# Designing a minibinder against the aspartate carbamoyltransferase regulatory chain

The target was the aspartate carbamoyltransferase regulatory chain from *Methanocella arvoryzae*.

Target sequence: MTGKRELRVKPIVNGTVIDHITSGQSLNVLKILGINAASRYVVSVLMNVPSGEMKGKDVVKIENRELDPEELDSIALIAPRATINIIRNYEVVGKHRVDPPREVSGLVRCGNPNCISNTNEPVTSRFTVERTGDDIQLRCSYCEYVIDQEIADHLL

Starting binder: DDSNKSKIVIELNKAYLNPEILKKALKGLRRVPKTIKKALIVFDGVDPPEDDVEKHYEVKKVKNYAELQTAVKKYIKQ

Structure prediction before any mutation:
Amino acid sequence: MTGKRELRVKPIVNGTVIDHITSGQSLNVLKILGINAASRYVVSVLMNVPSGEMKGKDVVKIENRELDPEELDSIALIAPRATINIIRNYEVVGKHRVDPPREVSGLVRCGNPNCISNTNEPVTSRFTVERTGDDIQLRCSYCEYVIDQEIADHLL
Amino acid sequence: DDSNKSKIVIELNKAYLNPEILKKALKGLRRVPKTIKKALIVFDGVDPPEDDVEKHYEVKKVKNYAELQTAVKKYIKQ
């Protein structure tokens, strides 16, 4: 019953609430969802609101859309503590903490300019995702370049 | 043409905003796909940085919650 009440300050009737987003990352979350955000629905972003567990958080509310959990796990790359709440008739009916995938392809540009995925060859970027607590590191599958800061700056 | 495309409202509130957080938020705004360009950015009790946050967004400054609600309702009905 706790936690659920934070989301009821500005309730939506039906849809998805992405809570506990690292403060400052909500717009990058929208970028990850950008293809899916072209549908006809309303998205609300609250930036840097108070949180008991974090030094502030961002919140994204998507009206009238229940997002697929697999669509959302890539959010963990930039918001590892994010939680997905499915809302029906003003009530939370499902809750899922994002869980970073073990690999990502085609989402992140390698930071090594000499990487084969950064050439004119049709080679899709590919990274192994390494997690230590809330810290996420991406290791390039081709050249082993490690991205461990500012992952959002490397989003394609 | 497609006035019914997704509507995005972004609230930046003075109670929570400092220069570093605002800079990070604005950096992220440059990465939002063009398909959601017309997002409404509401500055609640704080001035927009520089005169143009980005020319891709509708920007409103509001003084209170009632003005916020009015701006959002107008934007959603567009």

Every structure and outcome here was computed, so each is a presumably sensible estimate rather than a measurement.

## Design 1: D1N, N4D, K7R

D1N and N4D moved a negative charge along the binder's opening loop, while K7R kept a positive charge on strand 1. The starting binder had no reliable pose from which to read contacts. The variant ranked equally poorly and also failed to settle on the target.

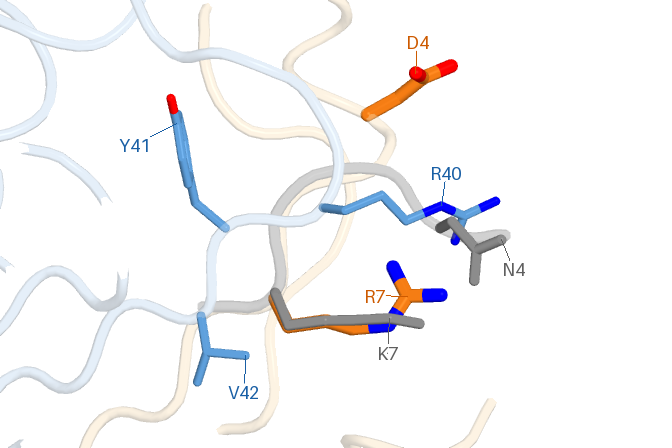
K7R and N4D, with old side chains in gray, new ones in orange, and target R40, Y41 and V42 in blue. These views use one predicted model apiece and draw its polar contacts as dashes; the description keeps to bonds found in a majority of the models.

## Design 2: K7M, E11V, K27H

K7M and E11V made strand 1 more hydrophobic, and K27H replaced a lysine in helix 1. The prediction was no better. Removing these charges produced no clear pose, and the start remained the incumbent.

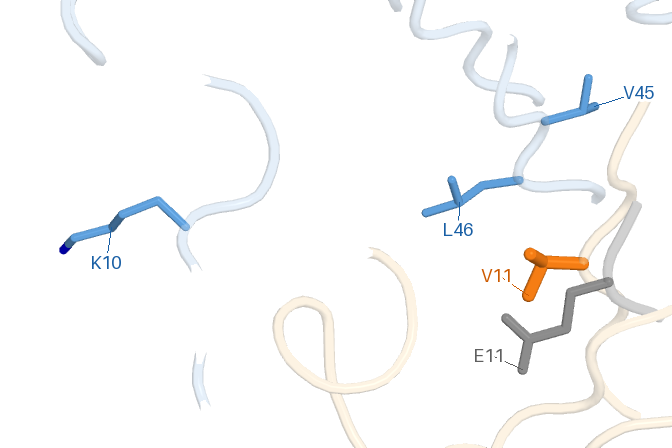
E11V beside target K10, V45 and L46.

## Design 3: V53I, A71L

These swaps enlarged hydrophobic side chains in helices 2 and 3. The design ranked as poorly as the start, its placement still uncertain.

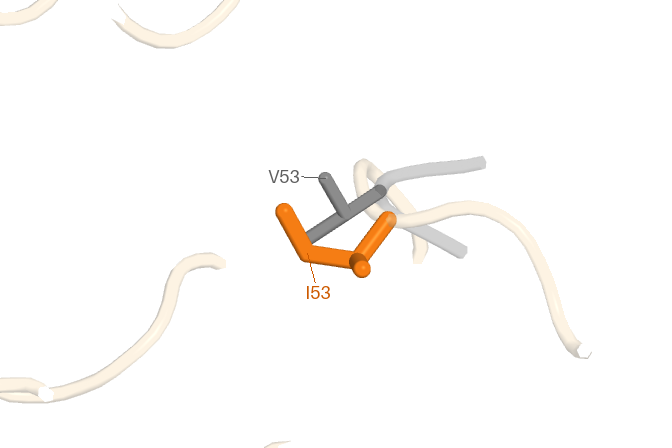
V53I, with no target residue near enough to draw.

## Design 4: K7R, Y16N

K7R on strand 1 came with Y16N, which traded an aromatic loop residue for a small amide. The ranking did not move, and no dependable pose emerged.

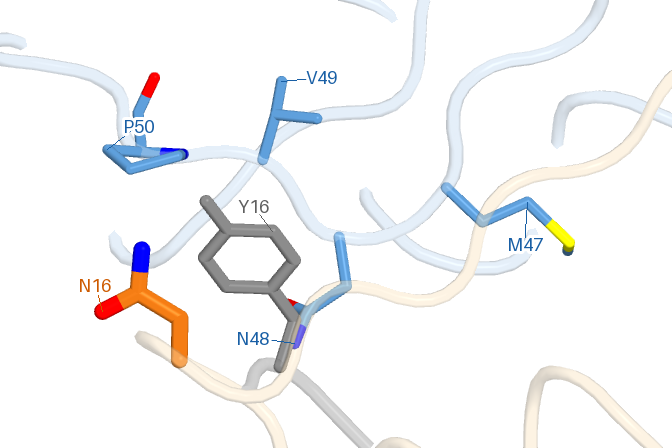
Y16N near target M47, N48, V49 and P50.

## Design 5: A25S, Y65E

A25S added a hydroxyl to helix 1, and Y65E replaced a ring with an acid in helix 3. Neither old residue had assignable contacts. The modelled interface improved, and this design became the incumbent.

The binder now had a pose, with S25 against target M47 and E65 grazing target L7 and R8. A small polar residue may have fitted well beside the methionine, or the acid may have been drawn toward the arginine. The pairing left the credit undivided.

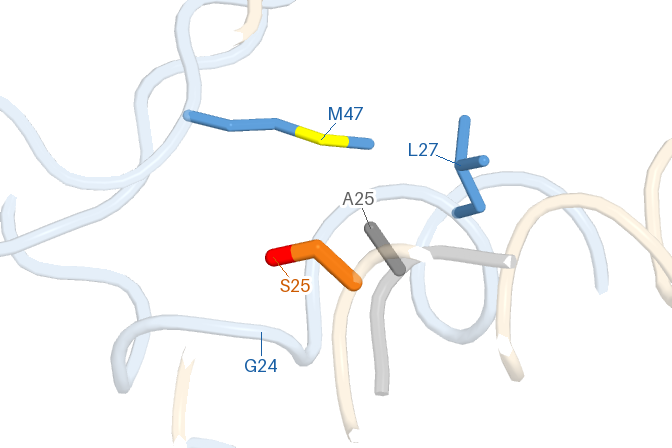
A25S with target G24, L27 and M47.

## Design 6: I10V, E65K

I10V shortened a strand 1 residue that rested on target L27 and M47. E65K reversed the charge near target L7 and R8. The design ranked about level with the incumbent and was not kept. Its pose was uncertain despite the similar rank, suggesting that the incumbent's own placement was marginal.

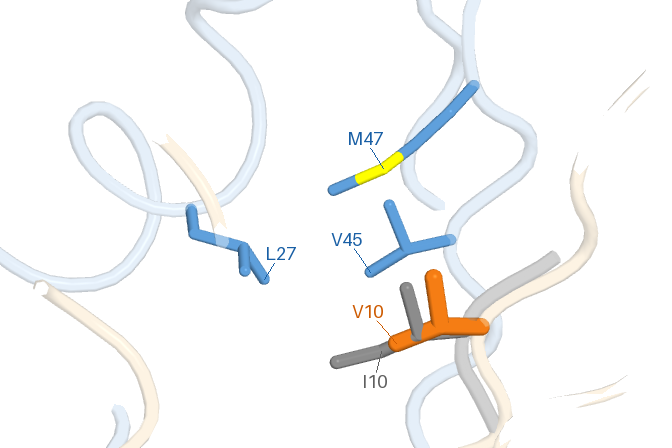
I10V among target L27, V45 and M47.

## Design 7: S25K, E65D

S25K put a long cation where serine had met target M47, and E65D shortened the acid near target L7 and R8. The pair scored below the incumbent. No clear pose remained, perhaps because lysine crowded the methionine, although the shorter acid could also have contributed.

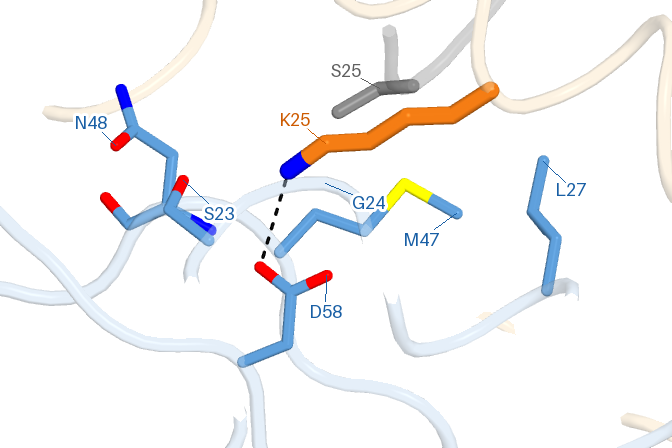
S25K near target S23, G24, L27, M47, N48 and D58.

## Design 8: N4D, G28N

N4D acidified a loop residue lying against target R40. G28N added a side chain in helix 1, where glycine had just reached target L27. The ranking was essentially unchanged, and the incumbent stayed. The pose became unreliable, offering no evidence of a salt bridge to the arginine.

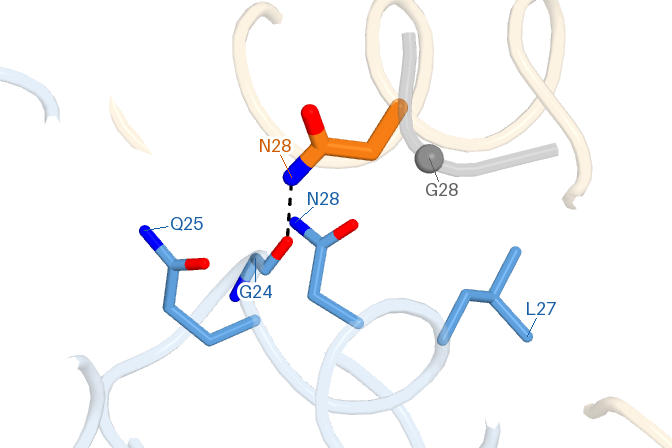
G28N facing target G24, Q25, L27 and N28.

## Design 9: V9F, L68E

V9F enlarged a strand 1 residue that had met target V43 and V45 only through backbone hydrogen bonds. L68E placed an acid in helix 3, where leucine had leaned on target R8. This design came out ahead in the prediction and became the incumbent.

F9 kept the backbone bonds and added packing against target V42, while E68 made no lasting contact. Binder K5 and S6 also settled onto target A37 and Y41, respectively. The ring plausibly reinforced the paired strands by covering a hydrophobic side chain, though it was not tested alone.

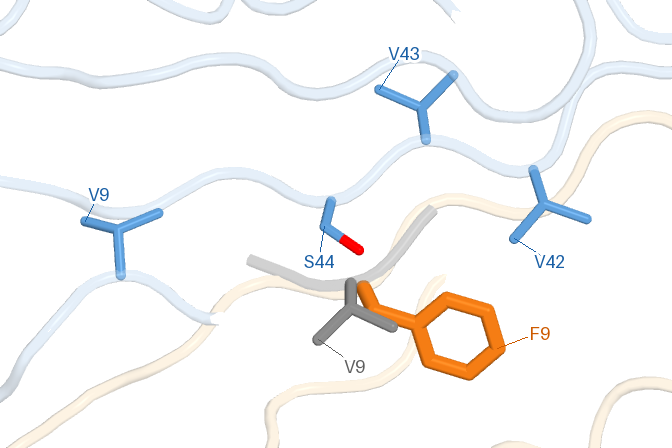
V9F alongside target V9, V42, V43 and S44.

## Design 10: S6T, E11V

S6T added a methyl to a loop residue that touched target Y41 and hydrogen-bonded to the backbone of target N36, A37, R40 and Y41. E11V removed a strand acid that paired with target V45 and lay against target L46. The modelled interface deteriorated.

T6 retained those hydrogen bonds. V11 gained backbone pairing with target M47 but packed against target V9 instead of L46. Meanwhile F9 left target V42 for target V9, V43 and S44, and binder K5 and I8 lost packing. This rearrangement may have cost more than the new contacts supplied.

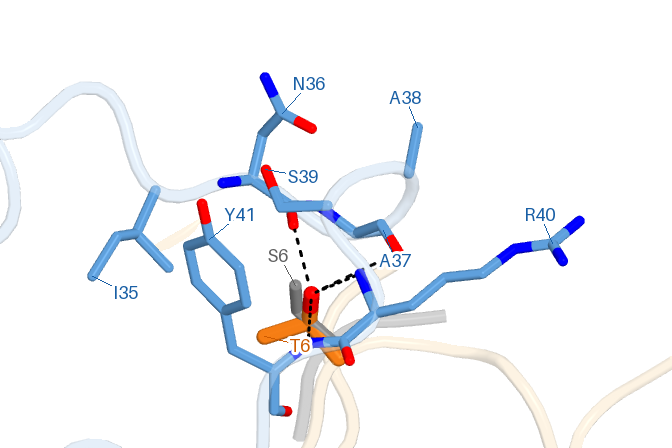
S6T beside the target loop from I35 to Y41.

## Design 11: I10D, Y16M

I10D put a charge where isoleucine had covered target M47. Y16M replaced a loop residue that touched target L7, V49 and P50 and hydrogen-bonded through its backbone to target N48. The design ranked far lower and had no defined pose. Burying a carboxylate against a hydrophobic surface is costly, making it a likely cause, but losing the ring may also have mattered.

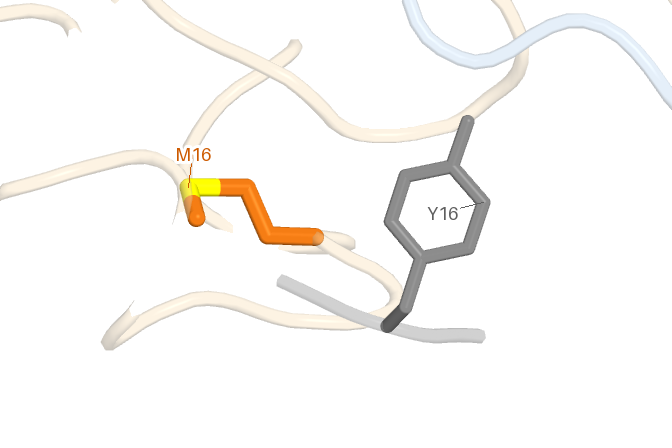
Y16M, with the old binder overlaid on the new pose and no target residue close enough to draw.

## Design 12: N4D, F9V, A15Y

N4D altered a residue skimming target A37 and R40, F9V removed the ring from target V42, and A15Y enlarged a loop residue with no steady partner. Together they were predicted to be harmful.

The binder shifted. V9 kept only its backbone bonds, Y15 reached target P50, and binder D1 met target A38 and S39. K5 and S6 lost the packing gained in design 9, consistent with F9 having helped to seat that loop.

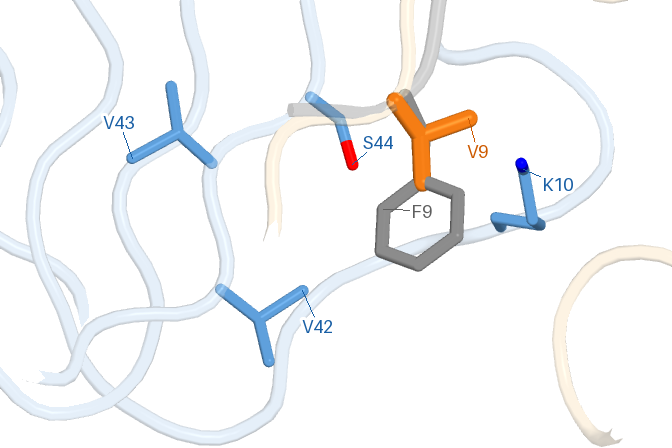
F9V with target K10, V42, V43 and S44.

## Design 13: Y16K, S25A

Y16K replaced the ring lying on target L7, V49 and P50, while S25A removed the hydroxyl beside target M47. The result fell far behind in the prediction, with no trustworthy pose. Lysine was probably a poor substitute on that nonpolar patch, though reverting position 25 also undid part of design 5.

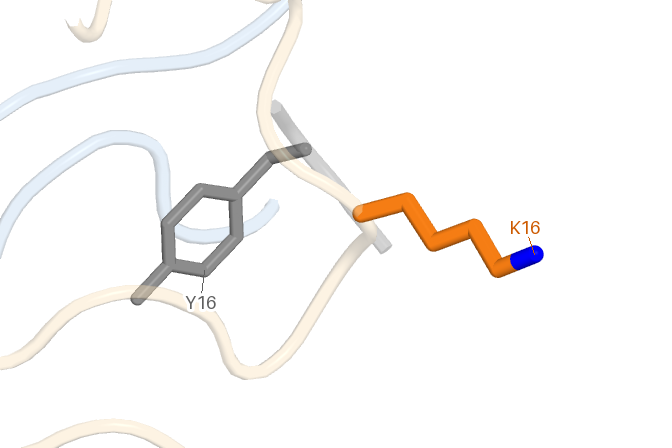
Y16K, with the old binder superimposed on the new pose and no target residue within drawing range.

## Design 14: K5A, S6P

K5A trimmed a side chain resting on target A37. S6P replaced the serine that bonded to the backbone of target N36, A37, R40 and Y41. The modelled interface deteriorated sharply, and the binder lost its clear placement. Proline lacks both a hydroxyl and a backbone NH, so it probably disrupted those bonds, with K5A perhaps adding to the loss.

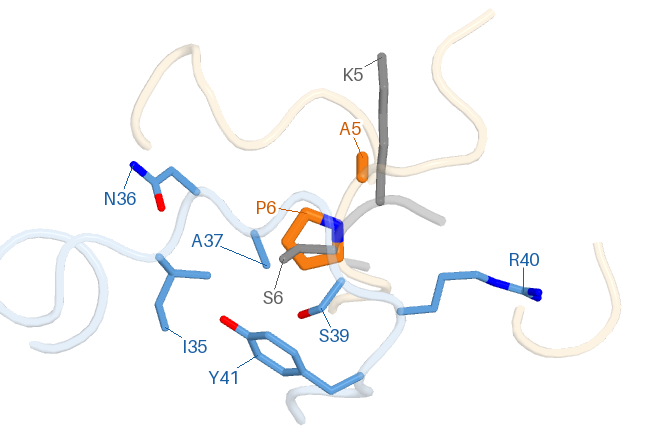
S6P and K5A near target N36, A37, S39, R40 and Y41.

## Design 15: F9M, Q69W

F9M exchanged the ring on target V42 for a flexible chain. Q69W enlarged a helix 3 residue that had brushed target K10. The design probably ranked lower, and the incumbent stayed.

W69 spread across target R8, V9, K10 and P11, but M9 kept only its backbone bonds, and K5, S6 and I8 lost packing. As with valine, the loop's packing seemed to suffer without F9, and a broad new contact elsewhere apparently did not compensate.

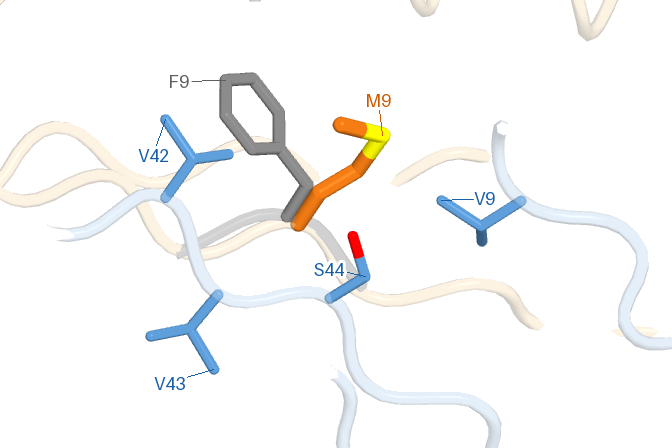
F9M next to target V9, V42, V43 and S44.

## Design 16: S6T, L12Y, E54L

S6T modified the serine bonded to target N36, A37, R40 and Y41. L12Y in strand 1 and E54L in helix 2 changed residues without stable target contacts. This design scored far above the incumbent and replaced it.

T6 bonded to the backbone of target N36 and packed against target A37. Y12 only grazed target M47, and L54 had no steady partner. Elsewhere, I10 gained packing on target V45 and N13 hydrogen-bonded to the backbone of target M47, although K5, I8 and Y16 lost contacts. The benefit may therefore have been indirect, through longer strand pairing. No swap was isolated, and S6T had also appeared in the lower-ranked design 10.

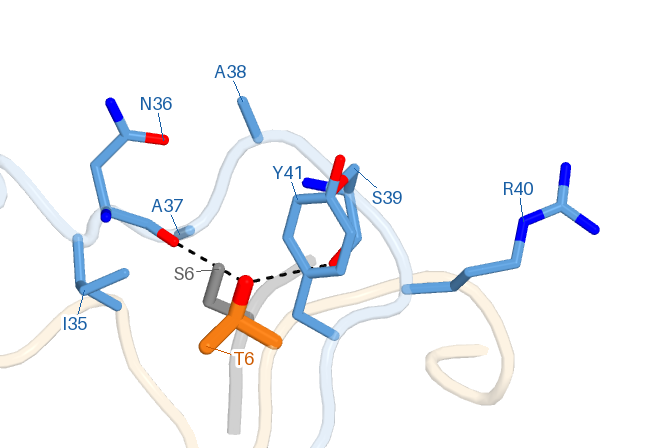
S6T with target residues I35 through Y41.

## Design 17: E11V, N13L, A15Y

These swaps made strand 1 and its following loop more hydrophobic. E11 had touched target R8 and L46 while pairing with target V45 and M47. N13 had bonded to target M47 and touched target V49, and A15 had bonded to target N48 while nestling against target V49 and P50.

The combination was predicted to be very harmful, and no reliable pose survived. Leucine could not supply asparagine's side-chain hydrogen bond, and tyrosine may have been too bulky at position 15. E11V could also have contributed.

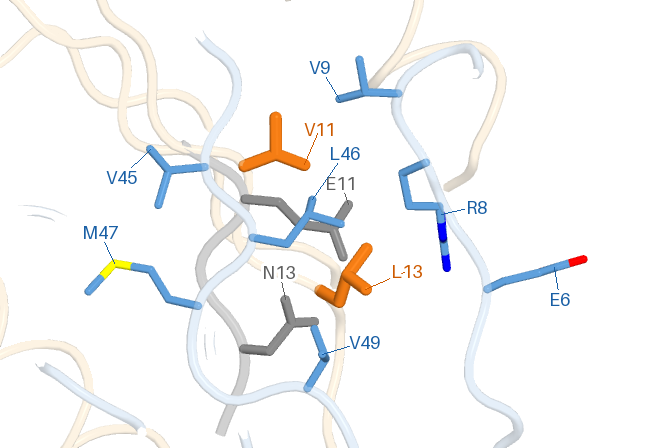
E11V and N13L near target R8, V9, V45, L46, M47 and V49.

## Design 18: T6D, N13T, R31K

T6D placed an acid beside target N36 and A37, and N13T shortened the residue bonded to target M47. R31K replaced a helix 1 arginine that hydrogen-bonded to target N28 and the backbone of target A152. The design ranked far below the incumbent.

The binder adopted a different pose, with D6 at target N48, T13 at target Y41 and V42, and K31 on target P11. Changing several polar anchors together likely removed the geometry that had favored the earlier placement.

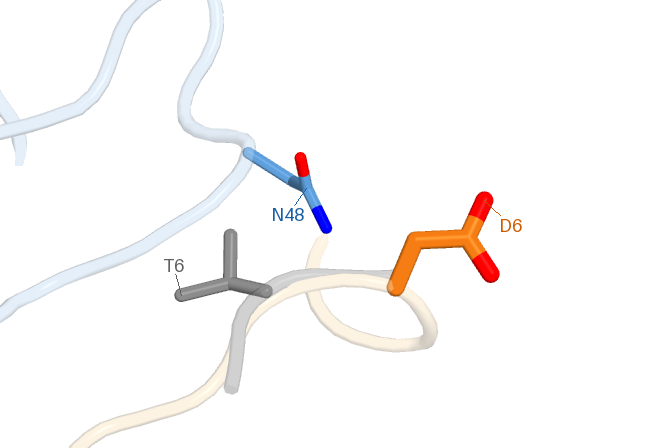
T6D and target N48, with the old binder laid over the new pose.

## Design 19: N4D, E11V

N4D changed a loop residue in slight contact with target R40. E11V replaced the glutamate lying across target R8 and L46. The pair came out far behind in the prediction.

D4 grazed target A37, and binder K5 moved close to the like-charged target R40. V11 kept its backbone bonds and its contact with target L46 but lost target R8, while N13 let go of target M47 and V49. Glutamate's reach and charge may have steadied this end of the strand, though N4D's share remained unknown.

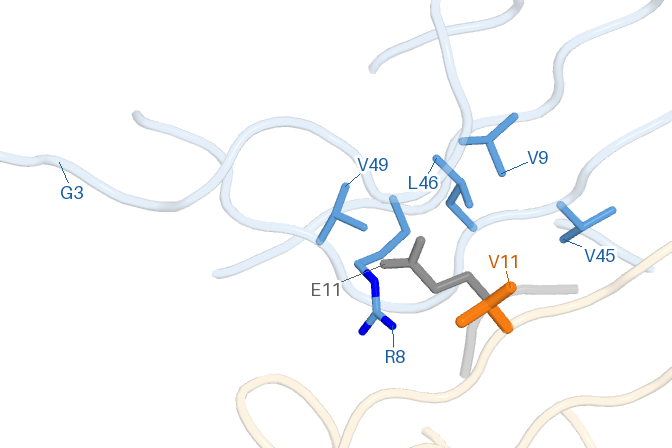
E11V among target R8, V9, V45, L46 and V49.

## The best design

Design 16 ranked highest, far above the start, with a moderately confident predicted interface. It carried S6T, V9F, L12Y, A25S, E54L, Y65E and L68E.

Final binder: DDSNKTKIFIEYNKAYLNPEILKKSLKGLRRVPKTIKKALIVFDGVDPPEDDVLKHYEVKKVKNEAEEQTAVKKYIKQ

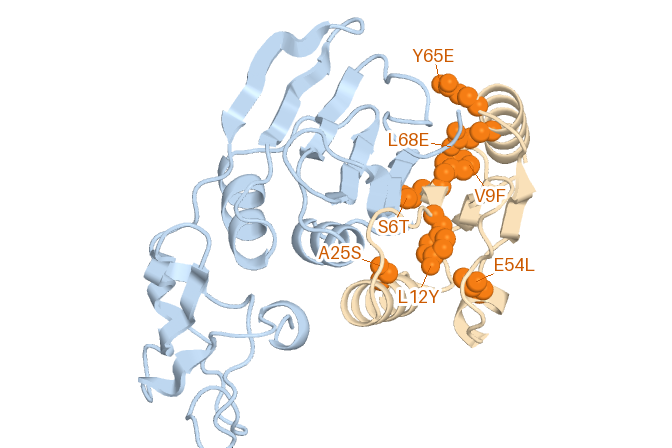
The final complex, with the target in pale blue, the binder in pale orange and side chains changed from the start as orange spheres.

## What this target wants from a binder

The predictions favored a binder strand and loop, spanning positions 7 to 15, that paired backbone to backbone with target Y41, V43, V45, M47 and N48. Along it, they favored an aromatic F9 over target V42, a hydrophobic I10 against target L27, V45 and M47, and a long, acidic E11 beside target R8 and L46.

Compact residues held both ends: serine or threonine at position 6 by target N36 and A37, the N13 amide at target M47, and a small A15 against target V49 and P50. Helix 1 added L29 packing on target L27, a K27 salt bridge to target D153, and R31 hydrogen bonds to target N28 and A152. Every improved design also had Y16 and S25.

Designs ranked lower when they included proline or aspartate at 6, aspartate at 10, valine at 11, tyrosine at 15, or replacements for F9, N13, Y16, S25 or R31. These swaps always came with others, so they mark risks to avoid rather than individually proven causes. Overall, the predictions favored preserving the strand pairing and its end anchors over adding bulky contacts elsewhere.